# Mutating a nanobody against ribosomal protein uL23

Target sequence: MSVAARHYDVILSPVFTEKSTLLEEGKNAFYVPVSATKKEIKEAVEAIWAHEKKTVVAVNTIKIHGKVKRFRGMLGKRNDQKKAIVTFEDGKSLDLTGDF

Starting nanobody: DVQLVESGGGLVQPGGSLRLSCAASGRSIEYAASGWFRQAPGKEREFVVAINPKGKTKDAVSLEGRFTISRDNAKNTVYLQINSLRPEDTAVYYCASQLFYQGRSPEPEDVYDYWGQGTLVTVSS

This is the structural model for those sequences.
């Protein structure tokens, strides 16, 4: 069964810049829409990586505020971002960058 | 929202070469595992080759290295170079993508979330 499209609307991309510390703690980070709830994030991660048979036991979110910048004499604001840090029951992170 | 569109198929002579393209839209494939499969008439679809986000590749051993995958993240496109074409390479070739690489073996079809509709390669005498 293919993953329902709504789950890919919740998980936008993995976050790799913090991965080594989080990976050792059995966690992964993802960018998600600002409107995404912890329940939606848990469901999306479990659906997308269903073959890993992992259970998400915690989701911690961090809102990252967009900066205001001038662009050609106009004020513009970068979009706010939201980062989700997902913790797995088995204490092992997903391997998103390994060899086959 | 994600679409994969293969192109570049056609009629080629034995011993020739062909390059197939798979253009992805809707989402970036830079975090993906991407692969090529093929289905010859009357046969089950089979794994050809795959590439992961770090550029590591795996190909089907029976194909003797004649199939090379590559990726251009700037064009959001995956390529298949087929060399030394043989009549048994006649098949519909499918591009597939696991949008977020999961560290799994690329050979099972059920690891892939999105599939193209395929492009026909015919090798004639």
């Amino acid at each position: 069964m293919s993953v329902a499209a709504r789950h890919y609307d919740v998980i936008l991309s993995p976050v790799f810049t913090e991965k080594s510390t989080l990976l050792e703690e059995g966690k992964n980070a993802f960018y998600v829409p600002v409107s995404a709830t912890k329940k939606e994030i848990k469901e999306a991660v479990e659906a997308i990586w269903a073959h890993e048979k992992k259970t998400v036991v915690a989701v911690n979110t961090i809102k990252i505020h967009g900066k205001v910048k001038r662009f050609r004499g106009m004020l513009g604001k970068r979009n706010d971002q939201k980062k989700a840090i997902v913790t797995f029951e088995d204490g092992k992170s997903l391997d998103l960058t390994g060899d086959f | 929202d994600v679409q994969l569109v293969e192109s570049g198929g056609g009629l080629v002579q034995p011993g020739g070469s062909l390059r197939l393209s798979c253009a992805a839209s809707g989402r970036s494939i830079e975090y993906a595992a991407s692969g090529w499969f093929r289905q010859a008439p009357g046969k089950e679809r089979e794994f050809v080759v795959a590439i992961n986000p770090k550029g590591k590749t795996k190909d089907a051993v029976s194909l003797e290295g004649r199939f090379t995958i590559s990726r251009d993240n700037a064009k959001n496109t995956v390529y298949l170079q087929i060399n030394s074409l043989r009549p048994e390479d006649t098949a519909v070739y499918y591009c597939a993508s696991q949008l977020f690489y999961q560290g799994r073996s690329p050979e099972p079809e059920d690891v892939y979330d999105y599939w193209g509709q395929g492009t026909l390669v015919t090798v004639s005498s």

The target is large ribosomal subunit protein uL23 from an unclassified Maricaulis, possibly just one domain of it. The site spans the region from Y8 to F16, helical residues I48, W49 and H51, and the C-terminal tail from L96 to F100. The nanobody's CDR1 meets the first region, CDR2 meets the tail, and CDR3 reaches all three.

All structures and binding changes here are a computational model's predictions, not observations. Residues are numbered sequentially along each chain, without an antibody numbering scheme. Each trial mutates the incumbent, the best design so far, and is compared with it.

## 1. What does T to K at position 57 do?

Prediction: Affinity stays about the same, and the starting design remains the incumbent. This CDR2 residue only grazes the target's F100, whether threonine or lysine, so the added length and charge apparently find no partner. The binder's Y114 also loses its packing on target Y8, at no evident cost.

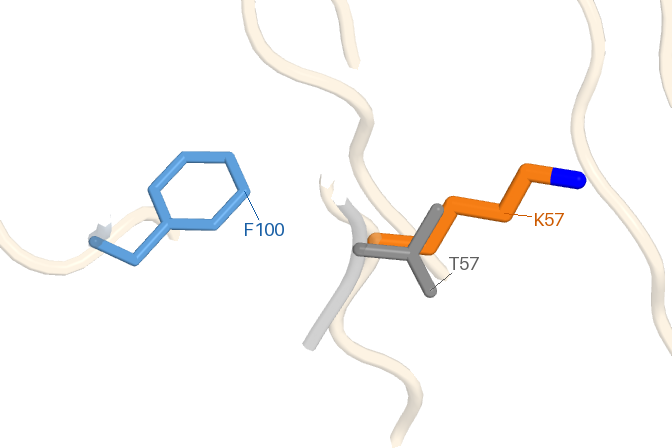
T to K at position 57 beside target F100, with the old side chain gray, the new one orange and target residues blue. Here and below, any dashes link polar atoms that lie close in one sampled model; the text follows the consensus of the predictions, so the two can differ.

## 2. How does Y to L at position 114 affect binding?

Prediction: The mutant is predicted to bind more weakly and is set aside. In CDR3, Y114 rests against the target's Y8, whereas leucine makes no lasting contact. A smaller, branched side chain may be unable to reach that ring. The binder's R27 gains packing on Y8, seemingly too little to compensate.

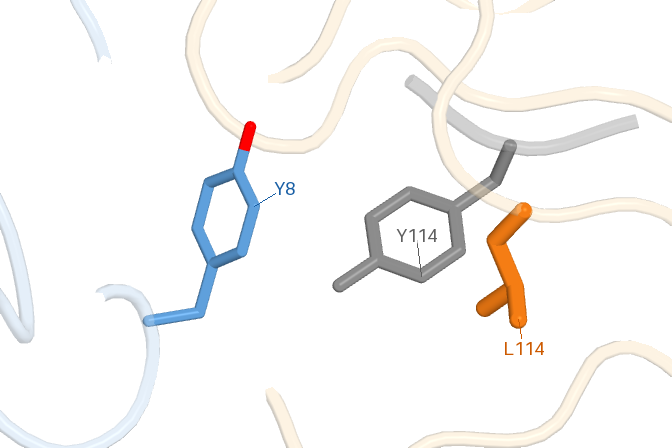
Y to L at position 114, shown with target Y8.

## 3. What about Y to F at position 114?

Prediction: The predicted effect is neutral, and the incumbent stands. Phenylalanine lies against target Y8 as tyrosine does. Taken with the leucine result, this suggests that the aromatic ring is useful here and the hydroxyl dispensable.

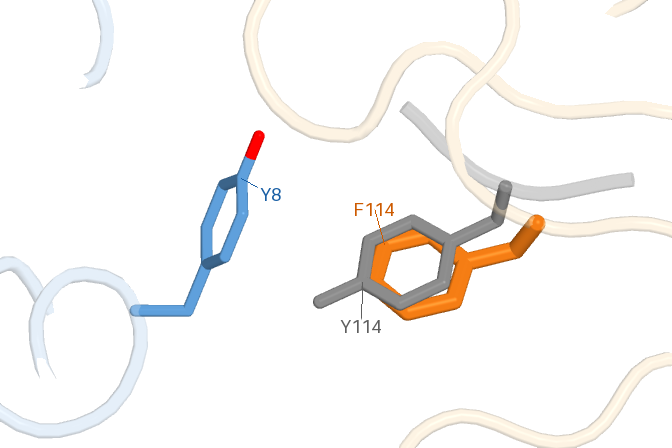
Y to F at position 114, shown with target Y8.

## 4. What follows from R to M at position 27?

Prediction: This mutation is expected to reduce affinity, so arginine stays. From CDR1, R27 hydrogen-bonds to the target backbone at Y8, I11 and L12. Methionine has no side-chain donor and merely brushes target R72. The binder's Q102 finds new hydrogen bonds, but its Y31 slips off target S13 and P14. Arginine probably anchors CDR1 through those backbone carbonyls.

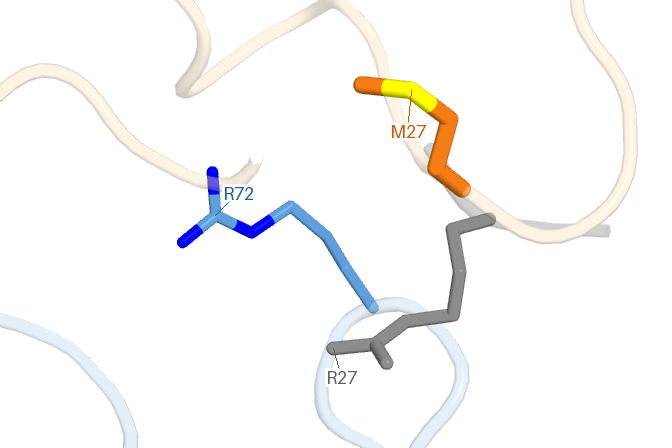
R to M at position 27 with target R72, the old binder overlaid on the new pose.

## 5. How does Y to R at position 31 fare?

Prediction: Predicted affinity decreases, and the mutation is dropped. This CDR1 tyrosine covers the target's S13, P14 and F16, while arginine retains only F16. A flat ring likely suits the proline and phenylalanine better than a flexible, charged chain. The binder's R27 and Q102 also lose hydrogen bonds to the target backbone at I11 and I48, respectively.

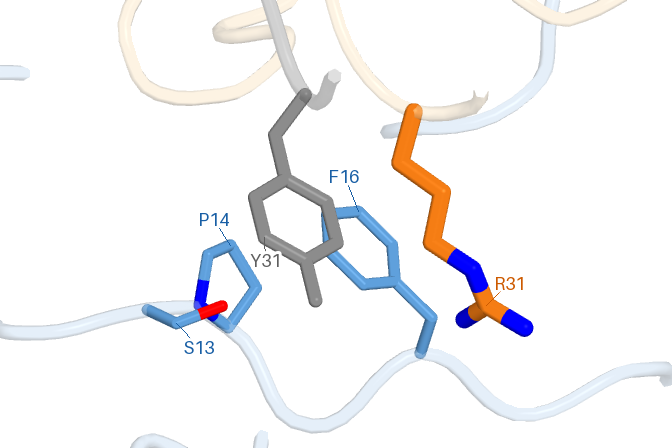
Y to R at position 31, shown with target S13, P14 and F16.

## 6. What happens with Q to N at position 102?

Prediction: Predicted affinity increases, making this design the incumbent. The shorter CDR3 amide keeps the hydrogen bond to the target's I48 backbone and the packing on W49, but gives up contact with H51. Next door, the backbone of binder Y101 gains a hydrogen bond to W49. The shorter side chain may let the loop settle closer to the helix.

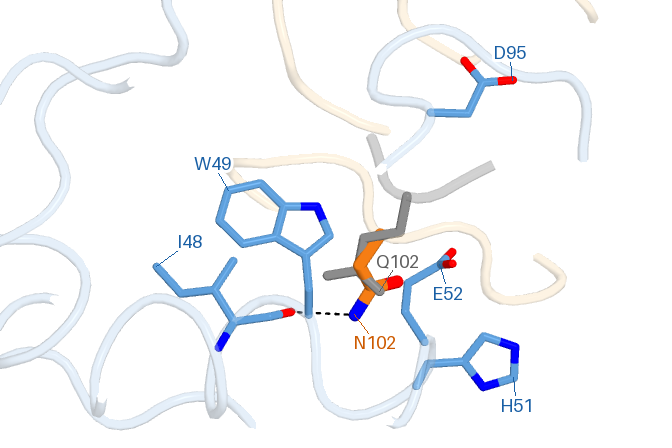
Q to N at position 102, shown with target I48, W49 and H51.

## 7. What is the effect of K to R at position 58?

Prediction: Binding is expected to be essentially unchanged, so lysine is retained. Both residues lean on the target's F100 from CDR2, and arginine adds a hydrogen bond to its backbone. That bond may gain little over the bonds to water it replaces.

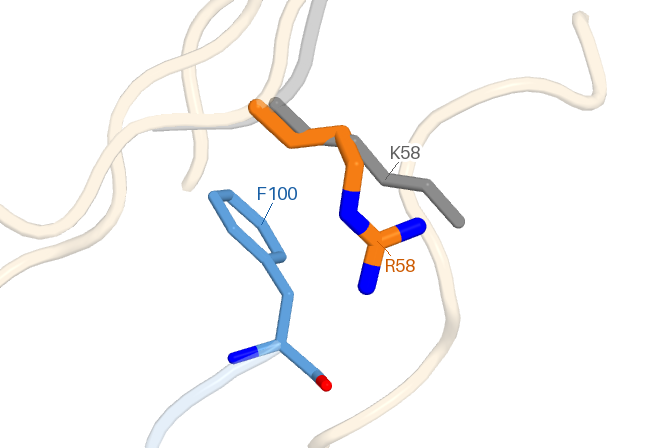
K to R at position 58, shown with target F100.

## 8. What does D to T at position 113 do?

Prediction: The design is predicted to bind more tightly and becomes the incumbent. In CDR3, aspartate hydrogen-bonds to target Y8 and the V3 backbone, and packs on Y8. Threonine gives up the bond to Y8, keeps the other contacts and adds packing on target A5, as does the binder's Y114. A small, neutral residue with a methyl group plausibly fits this partly nonpolar spot better. The binder's R27 also gains packing on target L12.

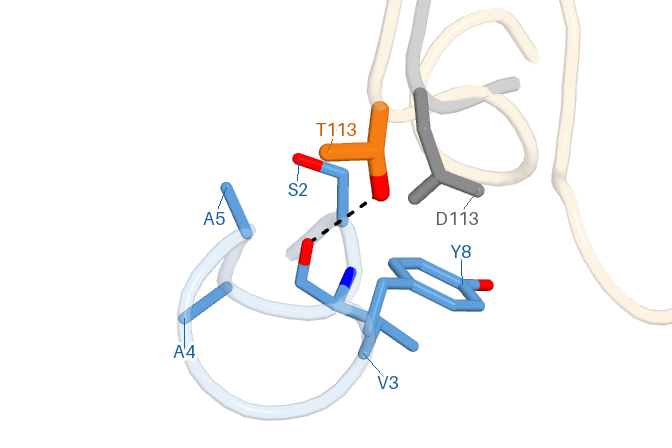
D to T at position 113, shown with target V3, A5 and Y8.

## 9. How does T to K at position 113 affect binding?

Prediction: The predicted effect is strongly negative, and threonine stays. Lysine loses the contacts with target V3, A5 and Y8 and forms no stable replacement. The binder's R27 also loses its hydrogen bonds to the Y8 and I11 backbone. A long, charged chain seems to unsettle this whole part of the interface.

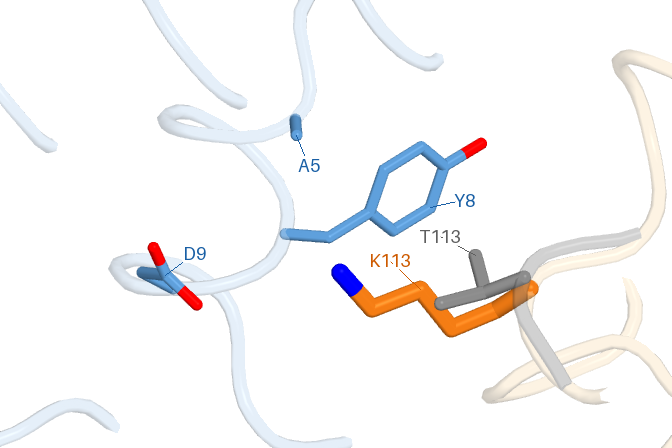
T to K at position 113 with target A5, Y8 and D9, the old binder overlaid on the new pose.

## 10. What follows from N to D at position 52?

Prediction: The mutation is expected to enhance affinity and is carried forward. This CDR2 residue trades a hydrogen bond to the target's G98 backbone for one to the F100 backbone, still packing on F100 and now also on D99. A carboxylate accepts hydrogen bonds well, which may suit the tail's backbone enough to offset the nearby negative charge of D99.

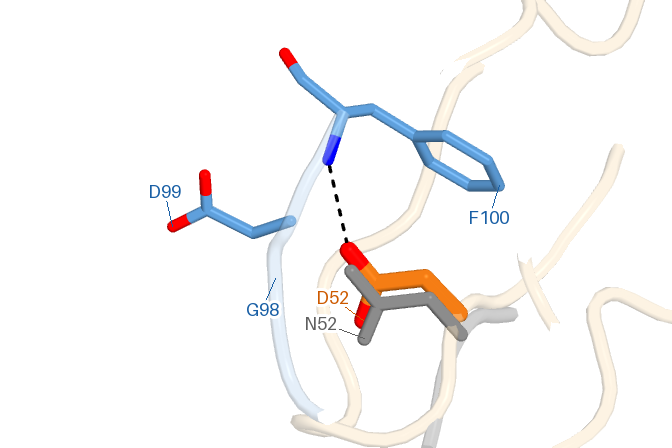
N to D at position 52, shown with target G98, D99 and F100.

## 11. With D52 in the binder, what does T to K at position 113 do?

Prediction: This version is predicted to bind far more weakly and is discarded. Lysine now forms a salt bridge with target D9, but again abandons V3, A5 and Y8, and the binder's R27 again loses its bonds to Y8 and I11. The charge pair appears to be a poor substitute for threonine's close fit.

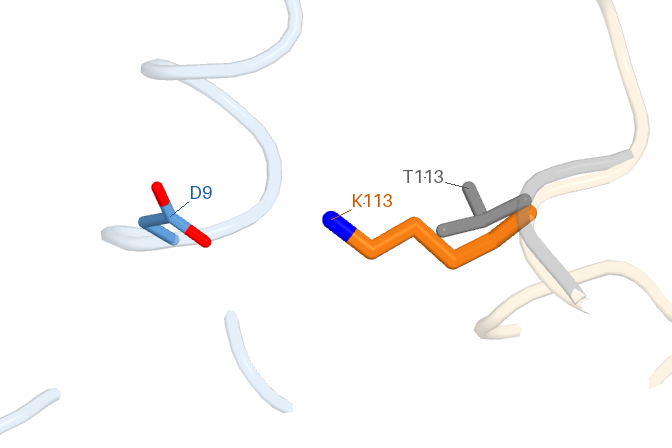
T to K at position 113 with target D9, the old binder overlaid on the new pose.

## 12. How does P to V at position 106 fare?

Prediction: Predicted affinity decreases sharply, so proline is kept. Either CDR3 residue touches the target's F100, but with valine the binder's A33 and A50 no longer do. Proline restricts the backbone and may hold the loop in a shape that seats the target's ring among these residues.

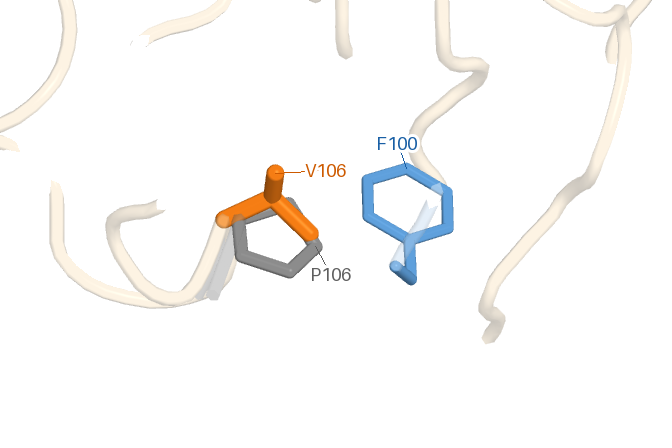
P to V at position 106, shown with target F100.

## 13. What happens with Y to G at position 112?

Prediction: A large reduction in affinity is expected, and the incumbent is unchanged. Both residues hardly touch target S2, so direct contact does not explain the result. Tyrosine may brace CDR3, which flexible glycine cannot do. Consistent with a wider shift, the binder's R27, Y31 and Y101 lose contacts with target I11, P14 and W49, respectively, while other hydrogen bonds appear.

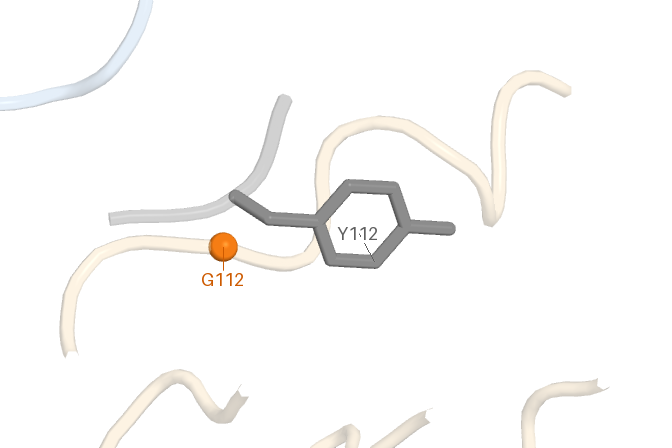
Y to G at position 112, with no target residue near enough to be drawn.

## 14. What is the effect of D to Q at position 52?

Prediction: The predicted effect is negative, and aspartate remains. Glutamine still touches target D99 but loses both the packing on F100 and the hydrogen bond to its backbone. Asparagine and aspartate each contact F100, so the longer side chain probably fits the tail less well.

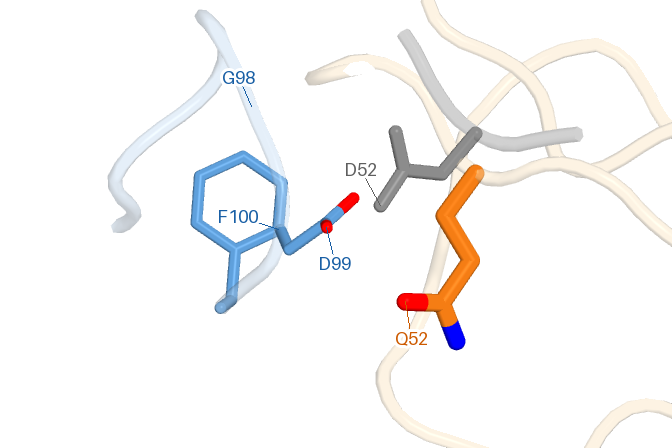
D to Q at position 52, shown with target G98, D99 and F100.

## 15. What does N to I at position 102 do?

Prediction: Weaker binding is predicted, so asparagine stays. Isoleucine packs against target I48, W49 and H51, and its backbone hydrogen-bonds to the latter two. However, the bond to the I48 backbone disappears, along with the one from binder Y101 to W49. Those polar links seem more valuable than the extra nonpolar contact.

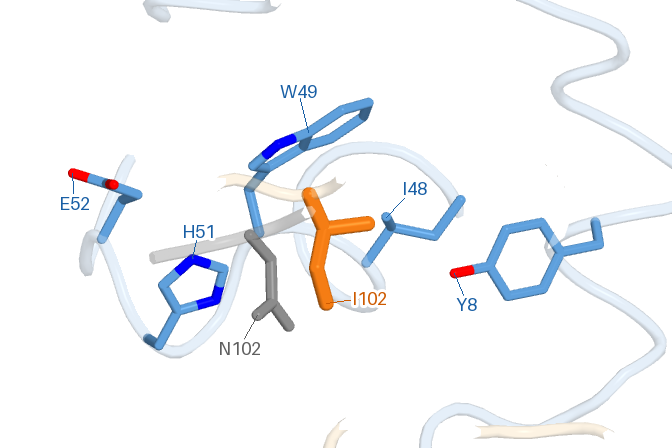
N to I at position 102, shown with target I48, W49 and H51.

## 16. How does Y to F at position 101 affect binding?

Prediction: Predicted affinity holds roughly steady, and tyrosine is retained. This CDR3 ring still lies along target G98, D99 and F100, and its backbone still bonds to W49. Only the hydrogen bond to the D99 backbone goes, suggesting that the hydroxyl contributes little.

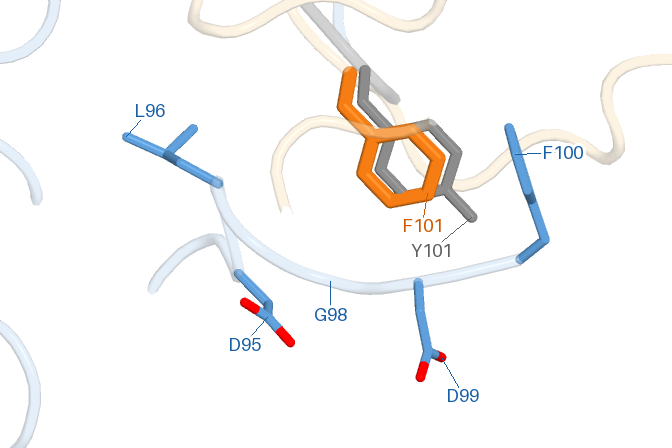
Y to F at position 101, shown with target G98, D99 and F100.

## 17. What follows from Q to N at position 98?

Prediction: The predicted effect is positive, and this design takes over as incumbent. Either CDR3 amide only skims target Y8, so local contacts offer no explanation. Elsewhere, binder P53 gains packing on target T97 and binder D110 on target S2, while binder K56 and Y101 lose packing on target D99. A small adjustment of the loop could be responsible.

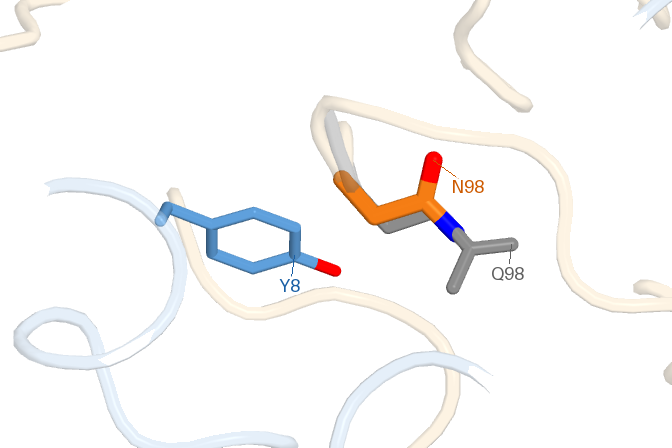
Q to N at position 98, shown with target Y8.

## 18. How does N to Y at position 102 fare?

Prediction: Affinity is expected to fall steeply, and the mutation is not kept. Tyrosine rests on target W49 and H51 but, like isoleucine, loses the bond to the I48 backbone and costs binder Y101 its bond to W49. The bulky ring may hold the loop away from the helix.

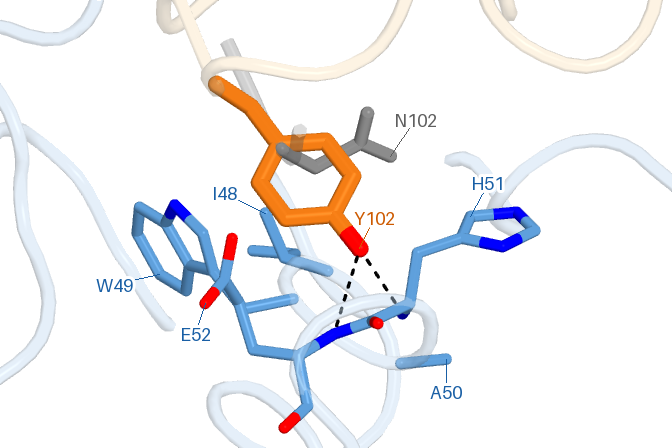
N to Y at position 102, shown with target I48, W49 and H51.

## Which design comes out best?

The design from trial 17 is predicted to bind far more tightly than the start, with a confidently modelled interface. It carries N to D at position 52, Q to N at positions 98 and 102, and D to T at position 113.

Final nanobody: DVQLVESGGGLVQPGGSLRLSCAASGRSIEYAASGWFRQAPGKEREFVVAIDPKGKTKDAVSLEGRFTISRDNAKNTVYLQINSLRPEDTAVYYCASNLFYNGRSPEPEDVYTYWGQGTLVTVSS

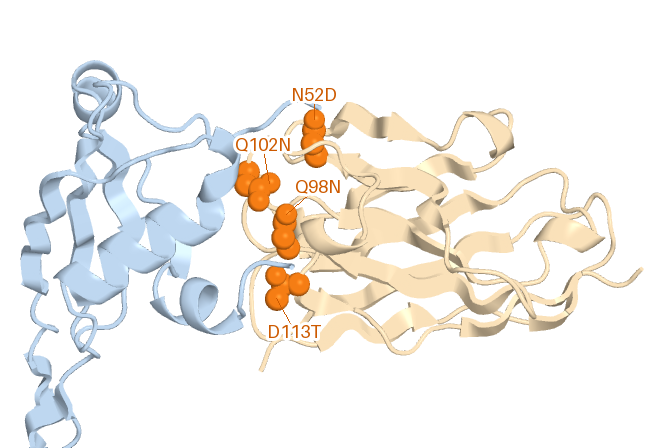
The whole final complex, with the target pale blue, the binder pale orange and side chains that differ from the start as orange spheres.

## What does this target want from a binder?

Near the target's N-terminus, the predictions favor arginine at binder position 27 to bond with the backbone, aromatic rings at 31 and 114, and small, neutral threonine at 113. The binder's own F100, never mutated, packs between this region and target I48 and W49.

At the helix, they favor a short amide at binder position 102 that bonds to the I48 backbone. Along the target's tail, they favor aspartate at binder position 52 and proline at 106, with either tyrosine or phenylalanine at 101. The binder's Y112 and N98 are also preferred, probably for their influence on CDR3 shape.

The predictions argue against lysine at 113 even when it forms a salt bridge, isoleucine or tyrosine at 102, glutamine at 52, and loosening CDR3 at 106 or 112. Overall, they favor compact polar side chains that meet the target's backbone, flanked by well-seated rings.